# Heavy- and light-chain replacements against a helix-turn-helix regulator

Target, a helix-turn-helix transcriptional regulator from *Enterococcus cecorum*: MNGYQKLKELRESKGLSIEEMAKLLGRTPKTYKRIEDGITLITGYNFLKRIKENFPDFDMNELYKS

Starting antibody Fv, heavy-chain then light-chain, each numbered sequentially: VH: QVQLVQSGAEVKKPGSSVKVSCRASGGSSDVYVVSWVRQAPGQGLEWMGGIRPTYGLTHYAQKFQGRVTITADASTSTAYMELSSLRSEDTAVYYCARQERYYYDGSSYSGTGFEYWGQGTLVTVSS VL: AIRMTQSPSSVSASVGDRVTITCRASQSIKNRLAWYQQKPGKAPKLLIYSASSLESGVPSRFSGSGSGTDFTLTISSLQPEDFATYYCQQANYESSTFGPGTKVDIK

Computed backbone of the complex, before any changes:
Amino acid sequence: MNGYQKLKELRESKGLSIEEMAKLLGRTPKTYKRIEDGITLITGYNFLKRIKENFPDFDMNELYKS
Amino acid sequence: QVQLVQSGAEVKKPGSSVKVSCRASGGSSDVYVVSWVRQAPGQGLEWMGGIRPTYGLTHYAQKFQGRVTITADASTSTAYMELSSLRSEDTAVYYCARQERYYYDGSSYSGTGFEYWGQGTLVTVSS
Amino acid sequence: AIRMTQSPSSVSASVGDRVTITCRASQSIKNRLAWYQQKPGKAPKLLIYSASSLESGVPSRFSGSGSGTDFTLTISSLQPEDFATYYCQQANYESSTFGPGTKVDIK
């Protein structure tokens, strides 16, 4: 299971829509969807920082598993 | 088992604001939504908006955008709905409702409906 | 916003009758539909969620069906406590809409 799948599982476990997750993580819904689908890399300090801030119990290492 | 208790009835003058509270007891889900629904006398139910208290995410019906503010205080398990610039047409019973479950339909999540309801708060707007 | 309609607006029925109420959405809502019962002076009560799933504690004489745009609530054998107004709801928590209601009265 790759990091994109873990990001999707996180969003779904919180009952969040693509639009809501995008808002929390500082992206457009389109760009967030592309990240979650593995089309766009999971990068950017502010994106990762917002994941940690909004989901403090999430293990960030899960995003880098292959 | 969740219980929702709302603040008491209010009588307001046109042009003023009202703030209704909704305190929850019971329940432990952190993925819940509190919604506000009103019902004018002899009329149907009208969804006004809602909040995800955990994230402070709000959603408003277009009709009420700009006049309604929904907030929550997680430390007291209380949600609030404030409606400003009151008119006689805003005379209604205002309900809070809470949703703790989601249904996955193969492409997105949606709510299962409003499982728990407050007792309602009558707001009367008259001069 | 998705518009919801209900039919009929009212029905007079006797205890034991089969009652059918329909709900129509202006565009597909898949199975994102809930049904509520409301008695005068009381908050609505959830009966059916996800179009066809019976809420806990709701009698089995209530059933829901449909998907997409057309939905039905059926009461297989009307009981005295079932005289009430019934509402459908497009149950998207980000933008929700209720139908106008169907009143079920004693004949």
């Amino acid at each position: 299971m790759n990091g994109y799948q873990k990001l999707k599982e996180l969003r779904e476990s919180k009952g969040l829509s693509i639009e809501e997750m995008a808002k929390l993580l500082g992206r457009t819904p389109k760009t967030y969807k592309r990240i979650e689908d593995g089309i766009t890399l999971i990068t950017g300090y502010n994106f990762l920082k917002r994941i940690k801030e909004n989901f403090p119990d999430f293990d960030m290492n899960e995003l880098y598993k292959s | 088992q969740v219980q929702l208790v709302q603040s008491g009835a209010e009588v307001k003058k046109p042009g003023s604001s009202v703030k209704v509270s909704c305190r929850a007891s019971g329940g432990s889900s952190d993925v819940y939504v509190v919604s506000w629904v009103r019902q004018a006398p002899g009329q149907g139910l009208e969804w006004m908006g809602g909040i995800r208290p955990t994230y402070g995410l709000t959603h408003y019906a277009q009709k009420f955008q700009g006049r309604v503010t929904i907030t929550a205080d997680a430390s007291t398990s209380t949600a609030y709905m404030e409606l400003s610039s009151l008119r006689s047409e805003d005379t209604a019973v205002y309900y809070c409702a809470r949703q703790e479950r989601y249904y996955y339909d193969g492409s997105s999540y949606s709510g299962t409906g409003f499982e728990y309801w407050g007792q309602g708060t009558l707001v009367t707007v008259s001069s | 916003a998705i518009r919801m309609t209900q039919s009929p607006s009212s029905v007079s029925a006797s205890v034991g009758d089969r009652v059918t109420i329909t709900c129509r959405a202006s565009q597909s809502i898949k199975n994102r539909l809930a049904w509520y019962q409301q008695k005068p002076g009381k908050a609505p009560k959830l009966l059916i969620y996800s179009a066809s799933s019976l809420e806990s504690g709701v009698p089995s004489r209530f059933s829901g069906s449909g998907s997409g745009t057309d939905f039905t609530l059926t009461i297989s054998s009307l009981q005295p406590e079932d005289f009430a107004t019934y509402y459908c709801q497009q149950a998207n928590y980000e933008s929700s809409t209720f139908g106008p209601g169907t009143k079920v009265d004693i004949k």

The structures and the effects on binding reported here are all computed; no experiment has tested them.

## Heavy-chain Y102F + S108G

The first step makes two replacements in CDR-H3. Heavy-chain Y102 only grazes target G15, and heavy-chain S108 has no lasting target contact. Under Y102F + S108G, predicted affinity for the target goes up, by a large margin, and the pair is carried forward. F102 still only grazes G15 and G108 touches nothing steadily, while heavy-chain D30 loses its salt bridge with target K14. The contacts therefore do not explain the gain; shedding a hydroxyl that has no evident partner may help.

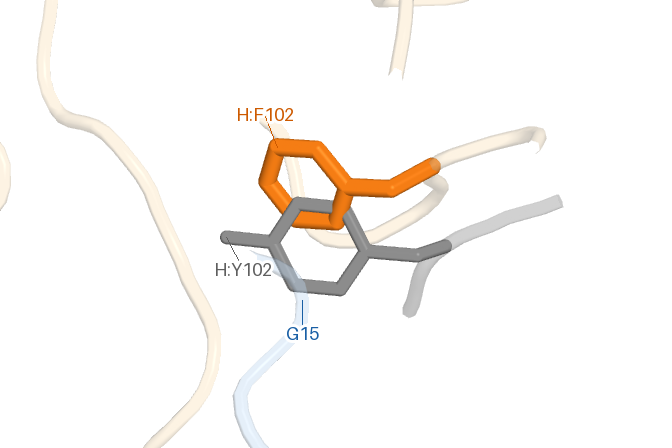
Heavy-chain Y102F beside target G15, with the old side chain in gray, the new one in orange and the target in blue. The close-ups each come from a single predicted structure, whose polar contacts are dashed; some don't hold up in repeat predictions, and the text doesn't count them.

## Heavy-chain V31I + G108S

Heavy-chain V31, in CDR-H1, lies against target K14. This step enlarges it to isoleucine and returns position 108, which has no steady contact, to serine. The predicted classification of V31I + G108S is affinity-reducing, and the current lead stays. I31 keeps K14 and adds G15, while S108 still finds no steady partner. More contact at position 31 does not bring a better result, and the contacts leave the cause open.

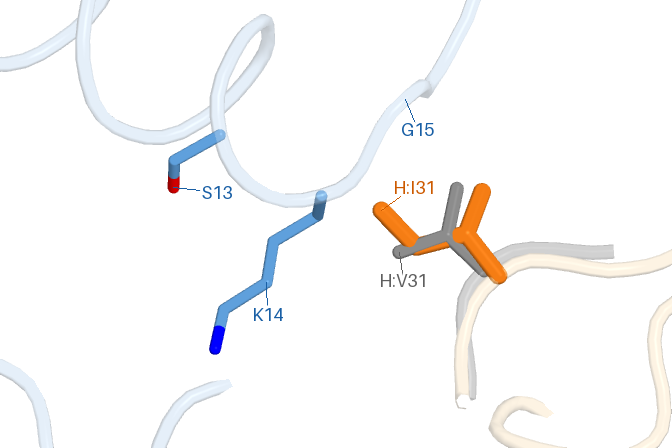
Heavy-chain V31I with target S13, K14 and G15.

## Heavy-chain L57M + G108I

Heavy-chain L57, in CDR-H2, rests on target E20, K23 and L24, a patch on one helix. Here it becomes methionine, while the contact-free G108 becomes isoleucine. After L57M + G108I, the binder is predicted to bind much more loosely, and the lead is unchanged. The model no longer places the binder reliably, so no new contacts can be read. A bulky side chain at 108 may be hard to accommodate, but the two effects cannot be separated.

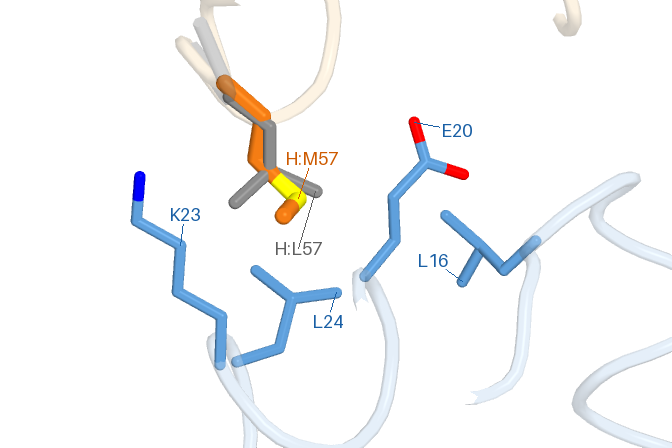
Heavy-chain L57M with target L16, E20, K23 and L24.

## Heavy-chain Y104R + Y109M

Both positions are in CDR-H3. Heavy-chain Y104 lies against target R11; heavy-chain Y109 hydrogen-bonds to the E12 backbone and covers E12, G15, L16 and S17. Under Y104R + Y109M, predicted affinity for the target holds steady, and the replacements are not kept. R104 turns to E12 and forms a salt bridge, whereas M109 keeps its neighbors but loses the hydrogen bond. The new charge pairing plausibly offsets that loss.

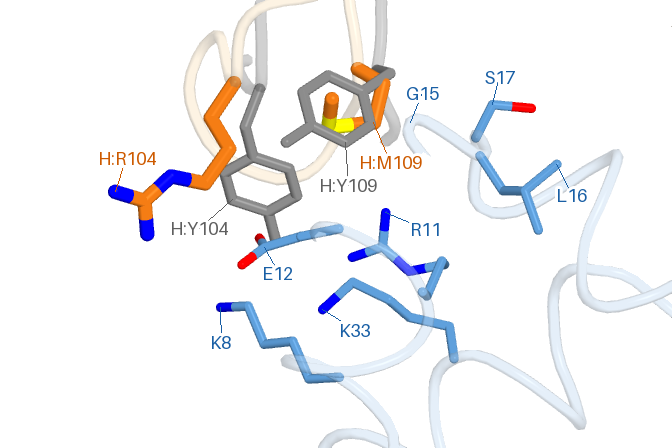
Heavy-chain Y104R and Y109M with target K8, R11, E12, G15, L16, S17 and K33.

## Heavy-chain R52L + light-chain Y93R

Heavy-chain R52, in CDR-H2, forms a salt bridge with target E20, hydrogen-bonds to the G15 backbone and lies against L16. Light-chain Y93, in CDR-L3, hydrogen-bonds to E20 and rests on it. The predicted classification of R52L + Y93R is strongly affinity-reducing, so the current lead stands. The model gives no dependable placement for either new residue. Leucine cannot pair with the charge of E20, which probably contributes, though the share of each replacement is unknown.

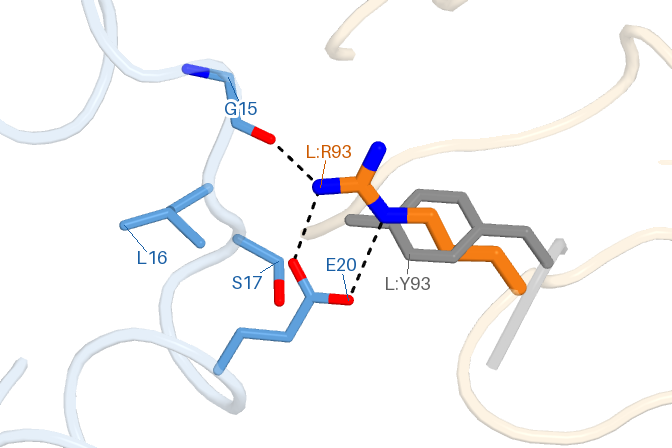
Light-chain Y93R with target G15, L16, S17 and E20.

## Heavy-chain Y104R + light-chain E94Q

Heavy-chain Y104 again starts against target R11. Light-chain E94, in CDR-L3, hydrogen-bonds to S17 but sits near the like charges of E19 and E20. After Y104R + E94Q, the binder is predicted to bind more loosely, and neither replacement is kept. Q94 hydrogen-bonds to S17 and E19 and also reaches E20, so its contacts look richer. R104, however, now merely brushes E12, without the salt bridge it forms beside M109. That weaker contact may matter, but the contacts do not settle the cause.

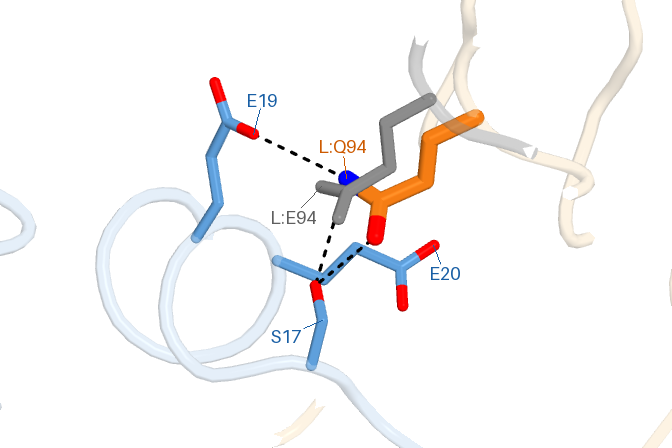
Light-chain E94Q with target S17, E19 and E20.

## Heavy-chain R52H + Y104N

This step replaces heavy-chain R52, with its E20 salt bridge, G15 backbone hydrogen bond and L16 contact, and heavy-chain Y104, which lies against R11. Under R52H + Y104N, predicted affinity for the target goes down sharply, and the lead is retained. H52 hydrogen-bonds to the backbones of K14 and G15 and still meets L16, and N104 hydrogen-bonds to E12. What disappears is the E20 salt bridge, a likely part of the cost.

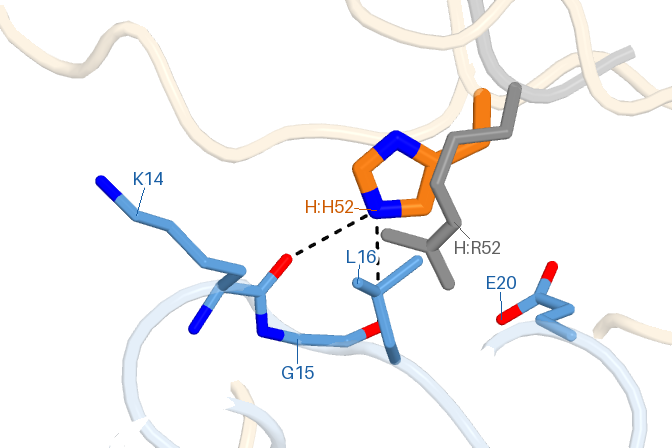
Heavy-chain R52H with target K14, G15, L16 and E20.

## Heavy-chain R52Y + G108Y

Heavy-chain R52, with the same contacts to E20, G15 and L16, now becomes tyrosine, as does G108, which has no steady contact. The predicted classification of R52Y + G108Y is strongly affinity-reducing, and the current lead remains. Neither tyrosine is placed reliably. Tyrosine offers an aromatic ring but no positive charge for E20, a plausible factor alongside the added bulk at 108.

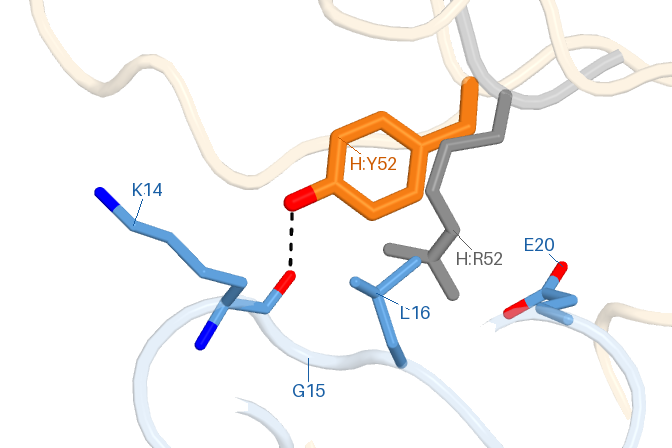
Heavy-chain R52Y with target K14, G15, L16 and E20.

## Heavy-chain T58A + Y104V

Heavy-chain T58, in CDR-H2, has only a glancing contact with target K23; heavy-chain Y104 lies against R11. After T58A + Y104V, the binder is predicted to bind more loosely, and the lead does not change. A58 still grazes K23, while V104 shifts to G15. Heavy-chain R52 even gains a hydrogen bond to the K14 backbone. Valine's smaller, non-aromatic surface is one possible reason for the drop.

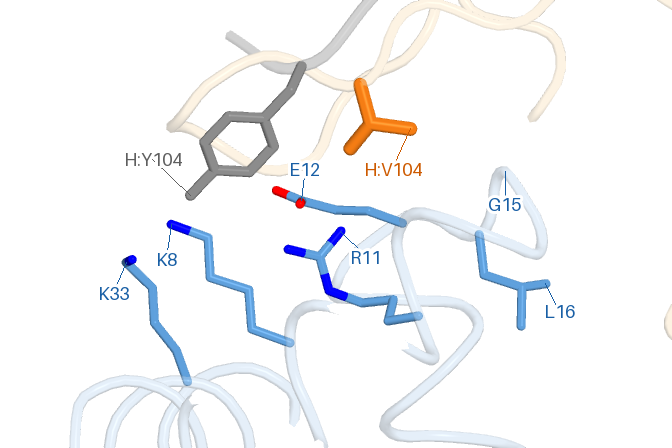
Heavy-chain Y104V with target K8, R11, E12, G15, L16 and K33.

## Heavy-chain Y104W + Y109Q

Heavy-chain Y104 touches R11, while Y109 covers E12, G15, L16 and S17 and hydrogen-bonds to the E12 backbone. Under Y104W + Y109Q, predicted affinity for the target goes up, and both replacements join the lead. W104 takes over the contacts with E12, G15, L16 and S17, and Q109 holds nothing steadily. The backbone of G108 also hydrogen-bonds to the I18 backbone. Tryptophan's large aromatic surface probably lets one residue do most of Y109's work.

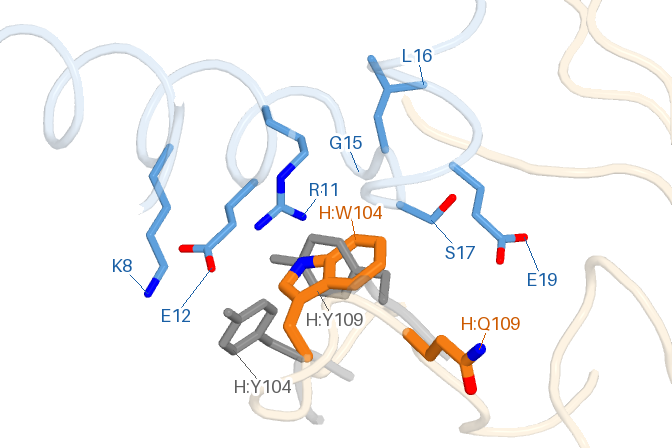
Heavy-chain Y104W and Y109Q with target K8, R11, E12, G15, L16, S17 and E19.

## Heavy-chain Y55R + light-chain Y93R

Heavy-chain Y55, in CDR-H2, lies against target L16, L24 and F55. Light-chain Y93 hydrogen-bonds to E20 and to the S17 backbone. The predicted classification of Y55R + Y93R is strongly affinity-reducing, and the current lead holds. No reliable placement emerges for either arginine. At position 55, a charged side chain is probably a poor match for a largely hydrophobic patch.

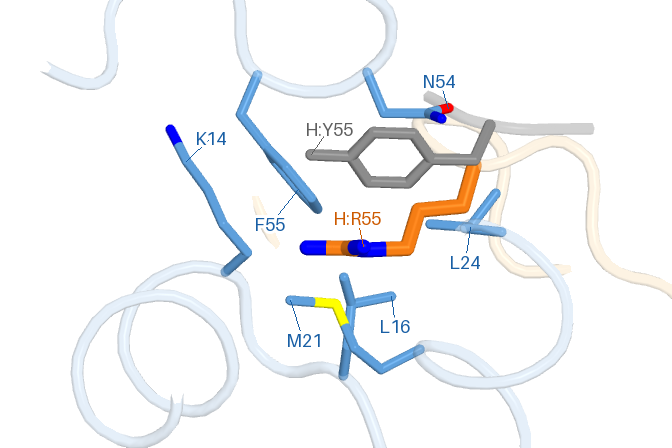
Heavy-chain Y55R, laid onto the earlier design's pose, with target K14, L16, M21, L24, N54 and F55.

## Heavy-chain W104Y + G108S

Heavy-chain W104 spans E12, G15, L16 and S17, and the G108 backbone hydrogen-bonds to the I18 backbone. After W104Y + G108S, the binder is predicted to bind more loosely, and W104 and G108 stay in the lead. Y104 hydrogen-bonds to the G15 backbone but covers only G15 and L16. S108 loses the I18 bond, and light-chain Y93 loses its bond to the S17 backbone. The smaller ring's reduced coverage is a likely contributor.

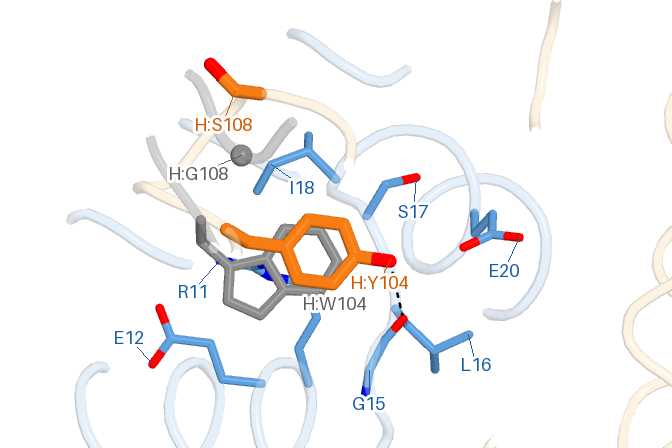
Heavy-chain W104Y and G108S with target R11, E12, G15, L16, S17, I18 and E20.

## Heavy-chain Y55G + G108R

Heavy-chain Y55 sits on L16, L24 and F55, and G108 holds its backbone bond to I18. Under Y55G + G108R, predicted affinity for the target goes down by a large margin, and the lead is kept. The model cannot place either replacement dependably. Glycine has no side chain to cover the hydrophobic patch, which plausibly accounts for part of the loss.

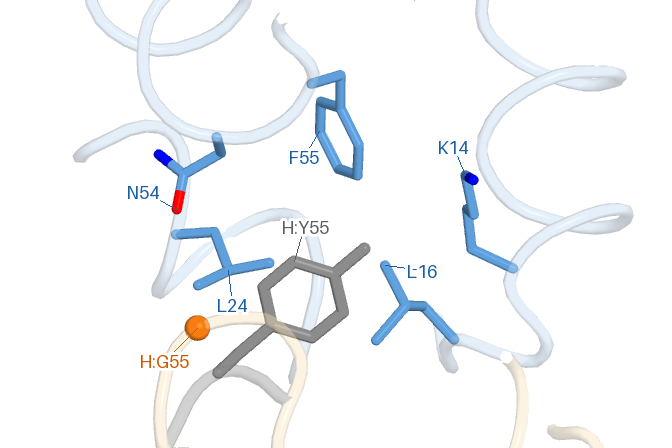
Heavy-chain Y55G with target K14, L16, L24, N54 and F55.

## Heavy-chain G108S + light-chain Y93K

G108 offers its backbone bond to I18, and light-chain Y93 its contacts with E20 and the S17 backbone. The predicted classification of G108S + Y93K is strongly affinity-reducing, so the current lead stays. S108 only skims R11, S17 and I18, K93 has no steady contact, and heavy-chain W104 comes away from S17. Lysine's positive charge does not secure E20 here, and the loss of tyrosine's aromatic ring may be costly.

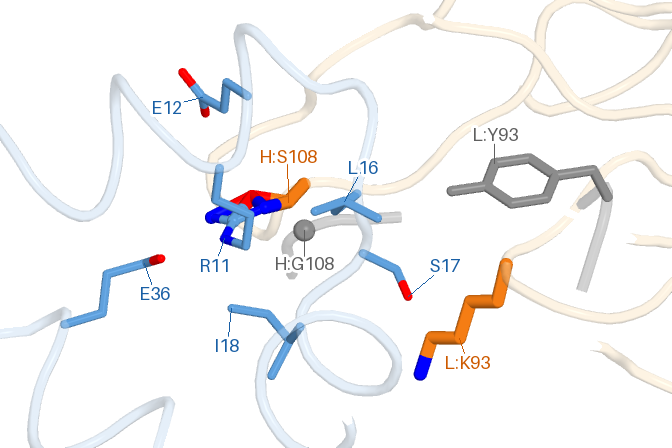
Heavy-chain G108S and light-chain Y93K, with the old binder laid onto the new pose, and target R11, E12, L16, S17, I18 and E36.

## Heavy-chain L57D + W104L

Heavy-chain L57 lies on E20, K23 and L24; W104 covers E12, G15, L16 and S17. After L57D + W104L, the binder is predicted to bind much more loosely, and neither replacement is adopted. Neither new residue is reliably placed. Aspartate would bring negative charge near E20, and leucine lacks tryptophan's broad aromatic surface; either could contribute.

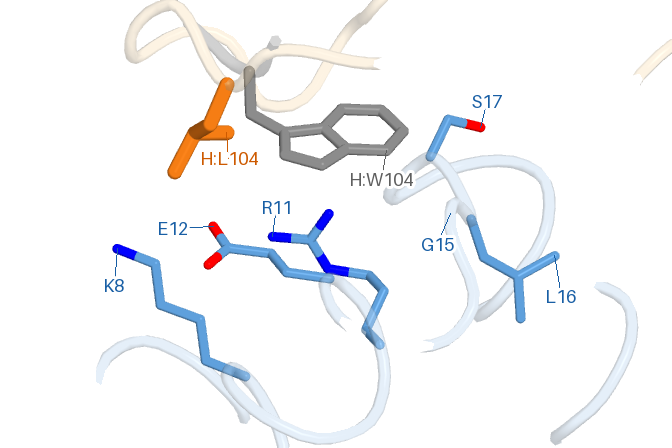
Heavy-chain W104L, laid onto the earlier design's pose, with target K8, R11, E12, G15, L16 and S17.

## Heavy-chain Q99V + Y103T

Both residues are in CDR-H3, and neither has a steady target contact. Under Q99V + Y103T, predicted affinity for the target goes up, and the pair enters the lead. V99 and T103 still touch nothing steadily, though light-chain Y93 gains a hydrogen bond to the G15 backbone. Any benefit is presumably indirect, and the contacts do not show how it arises.

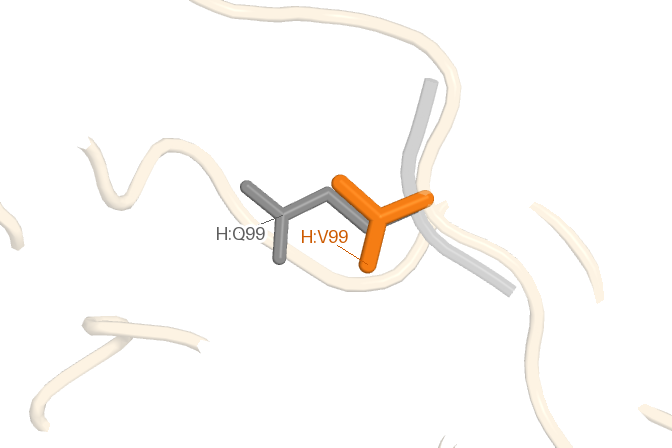
Heavy-chain Q99V, with no target residue close enough to be drawn.

## Final design

The last lead is the best design overall, with a large predicted gain over the start. It carries heavy-chain Q99V, Y102F, Y103T, Y104W, S108G and Y109Q.

Final heavy-chain and light-chain sequences: VH: QVQLVQSGAEVKKPGSSVKVSCRASGGSSDVYVVSWVRQAPGQGLEWMGGIRPTYGLTHYAQKFQGRVTITADASTSTAYMELSSLRSEDTAVYYCARVERFTWDGSGQSGTGFEYWGQGTLVTVSS VL: AIRMTQSPSSVSASVGDRVTITCRASQSIKNRLAWYQQKPGKAPKLLIYSASSLESGVPSRFSGSGSGTDFTLTISSLQPEDFATYYCQQANYESSTFGPGTKVDIK

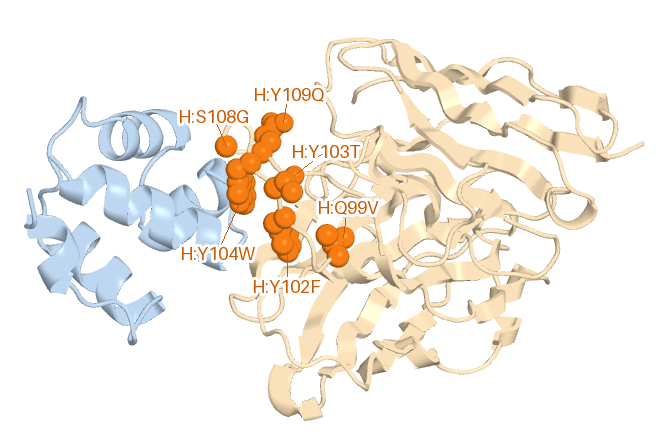
The whole final complex, with the target in pale blue, the binder in pale orange and side chains that differ from the start as orange spheres.

## What this target wants from a binder

The predictions favor a positively charged, hydrogen-bonding side chain at heavy-chain 52, where arginine meets E20 and the G15 backbone. Leucine, histidine and tyrosine all coincide with large losses, though always beside a second replacement. Heavy-chain 55 favors an aromatic residue over L16, L24 and F55, and arginine and glycine fare badly there. Heavy-chain 57 favors leucine against E20, K23 and L24; methionine and aspartate both accompany large losses.

At heavy-chain 104, a broad aromatic side chain looks best, with tryptophan covering E12, G15, L16 and S17. Glycine is favored at heavy-chain 108, since every larger residue tried there coincides with a decline, none of them tested alone. Light-chain 93 favors tyrosine, which bonds to E20 and nearby backbone; arginine and lysine do poorly despite the acidic neighbor. Light-chain E94 is best left in place for now, although the evidence against glutamine is confounded.

The gains at heavy-chain 99, 102 and 103 come without clear new contacts of their own, so they are worth keeping but offer no firm rule about chemistry.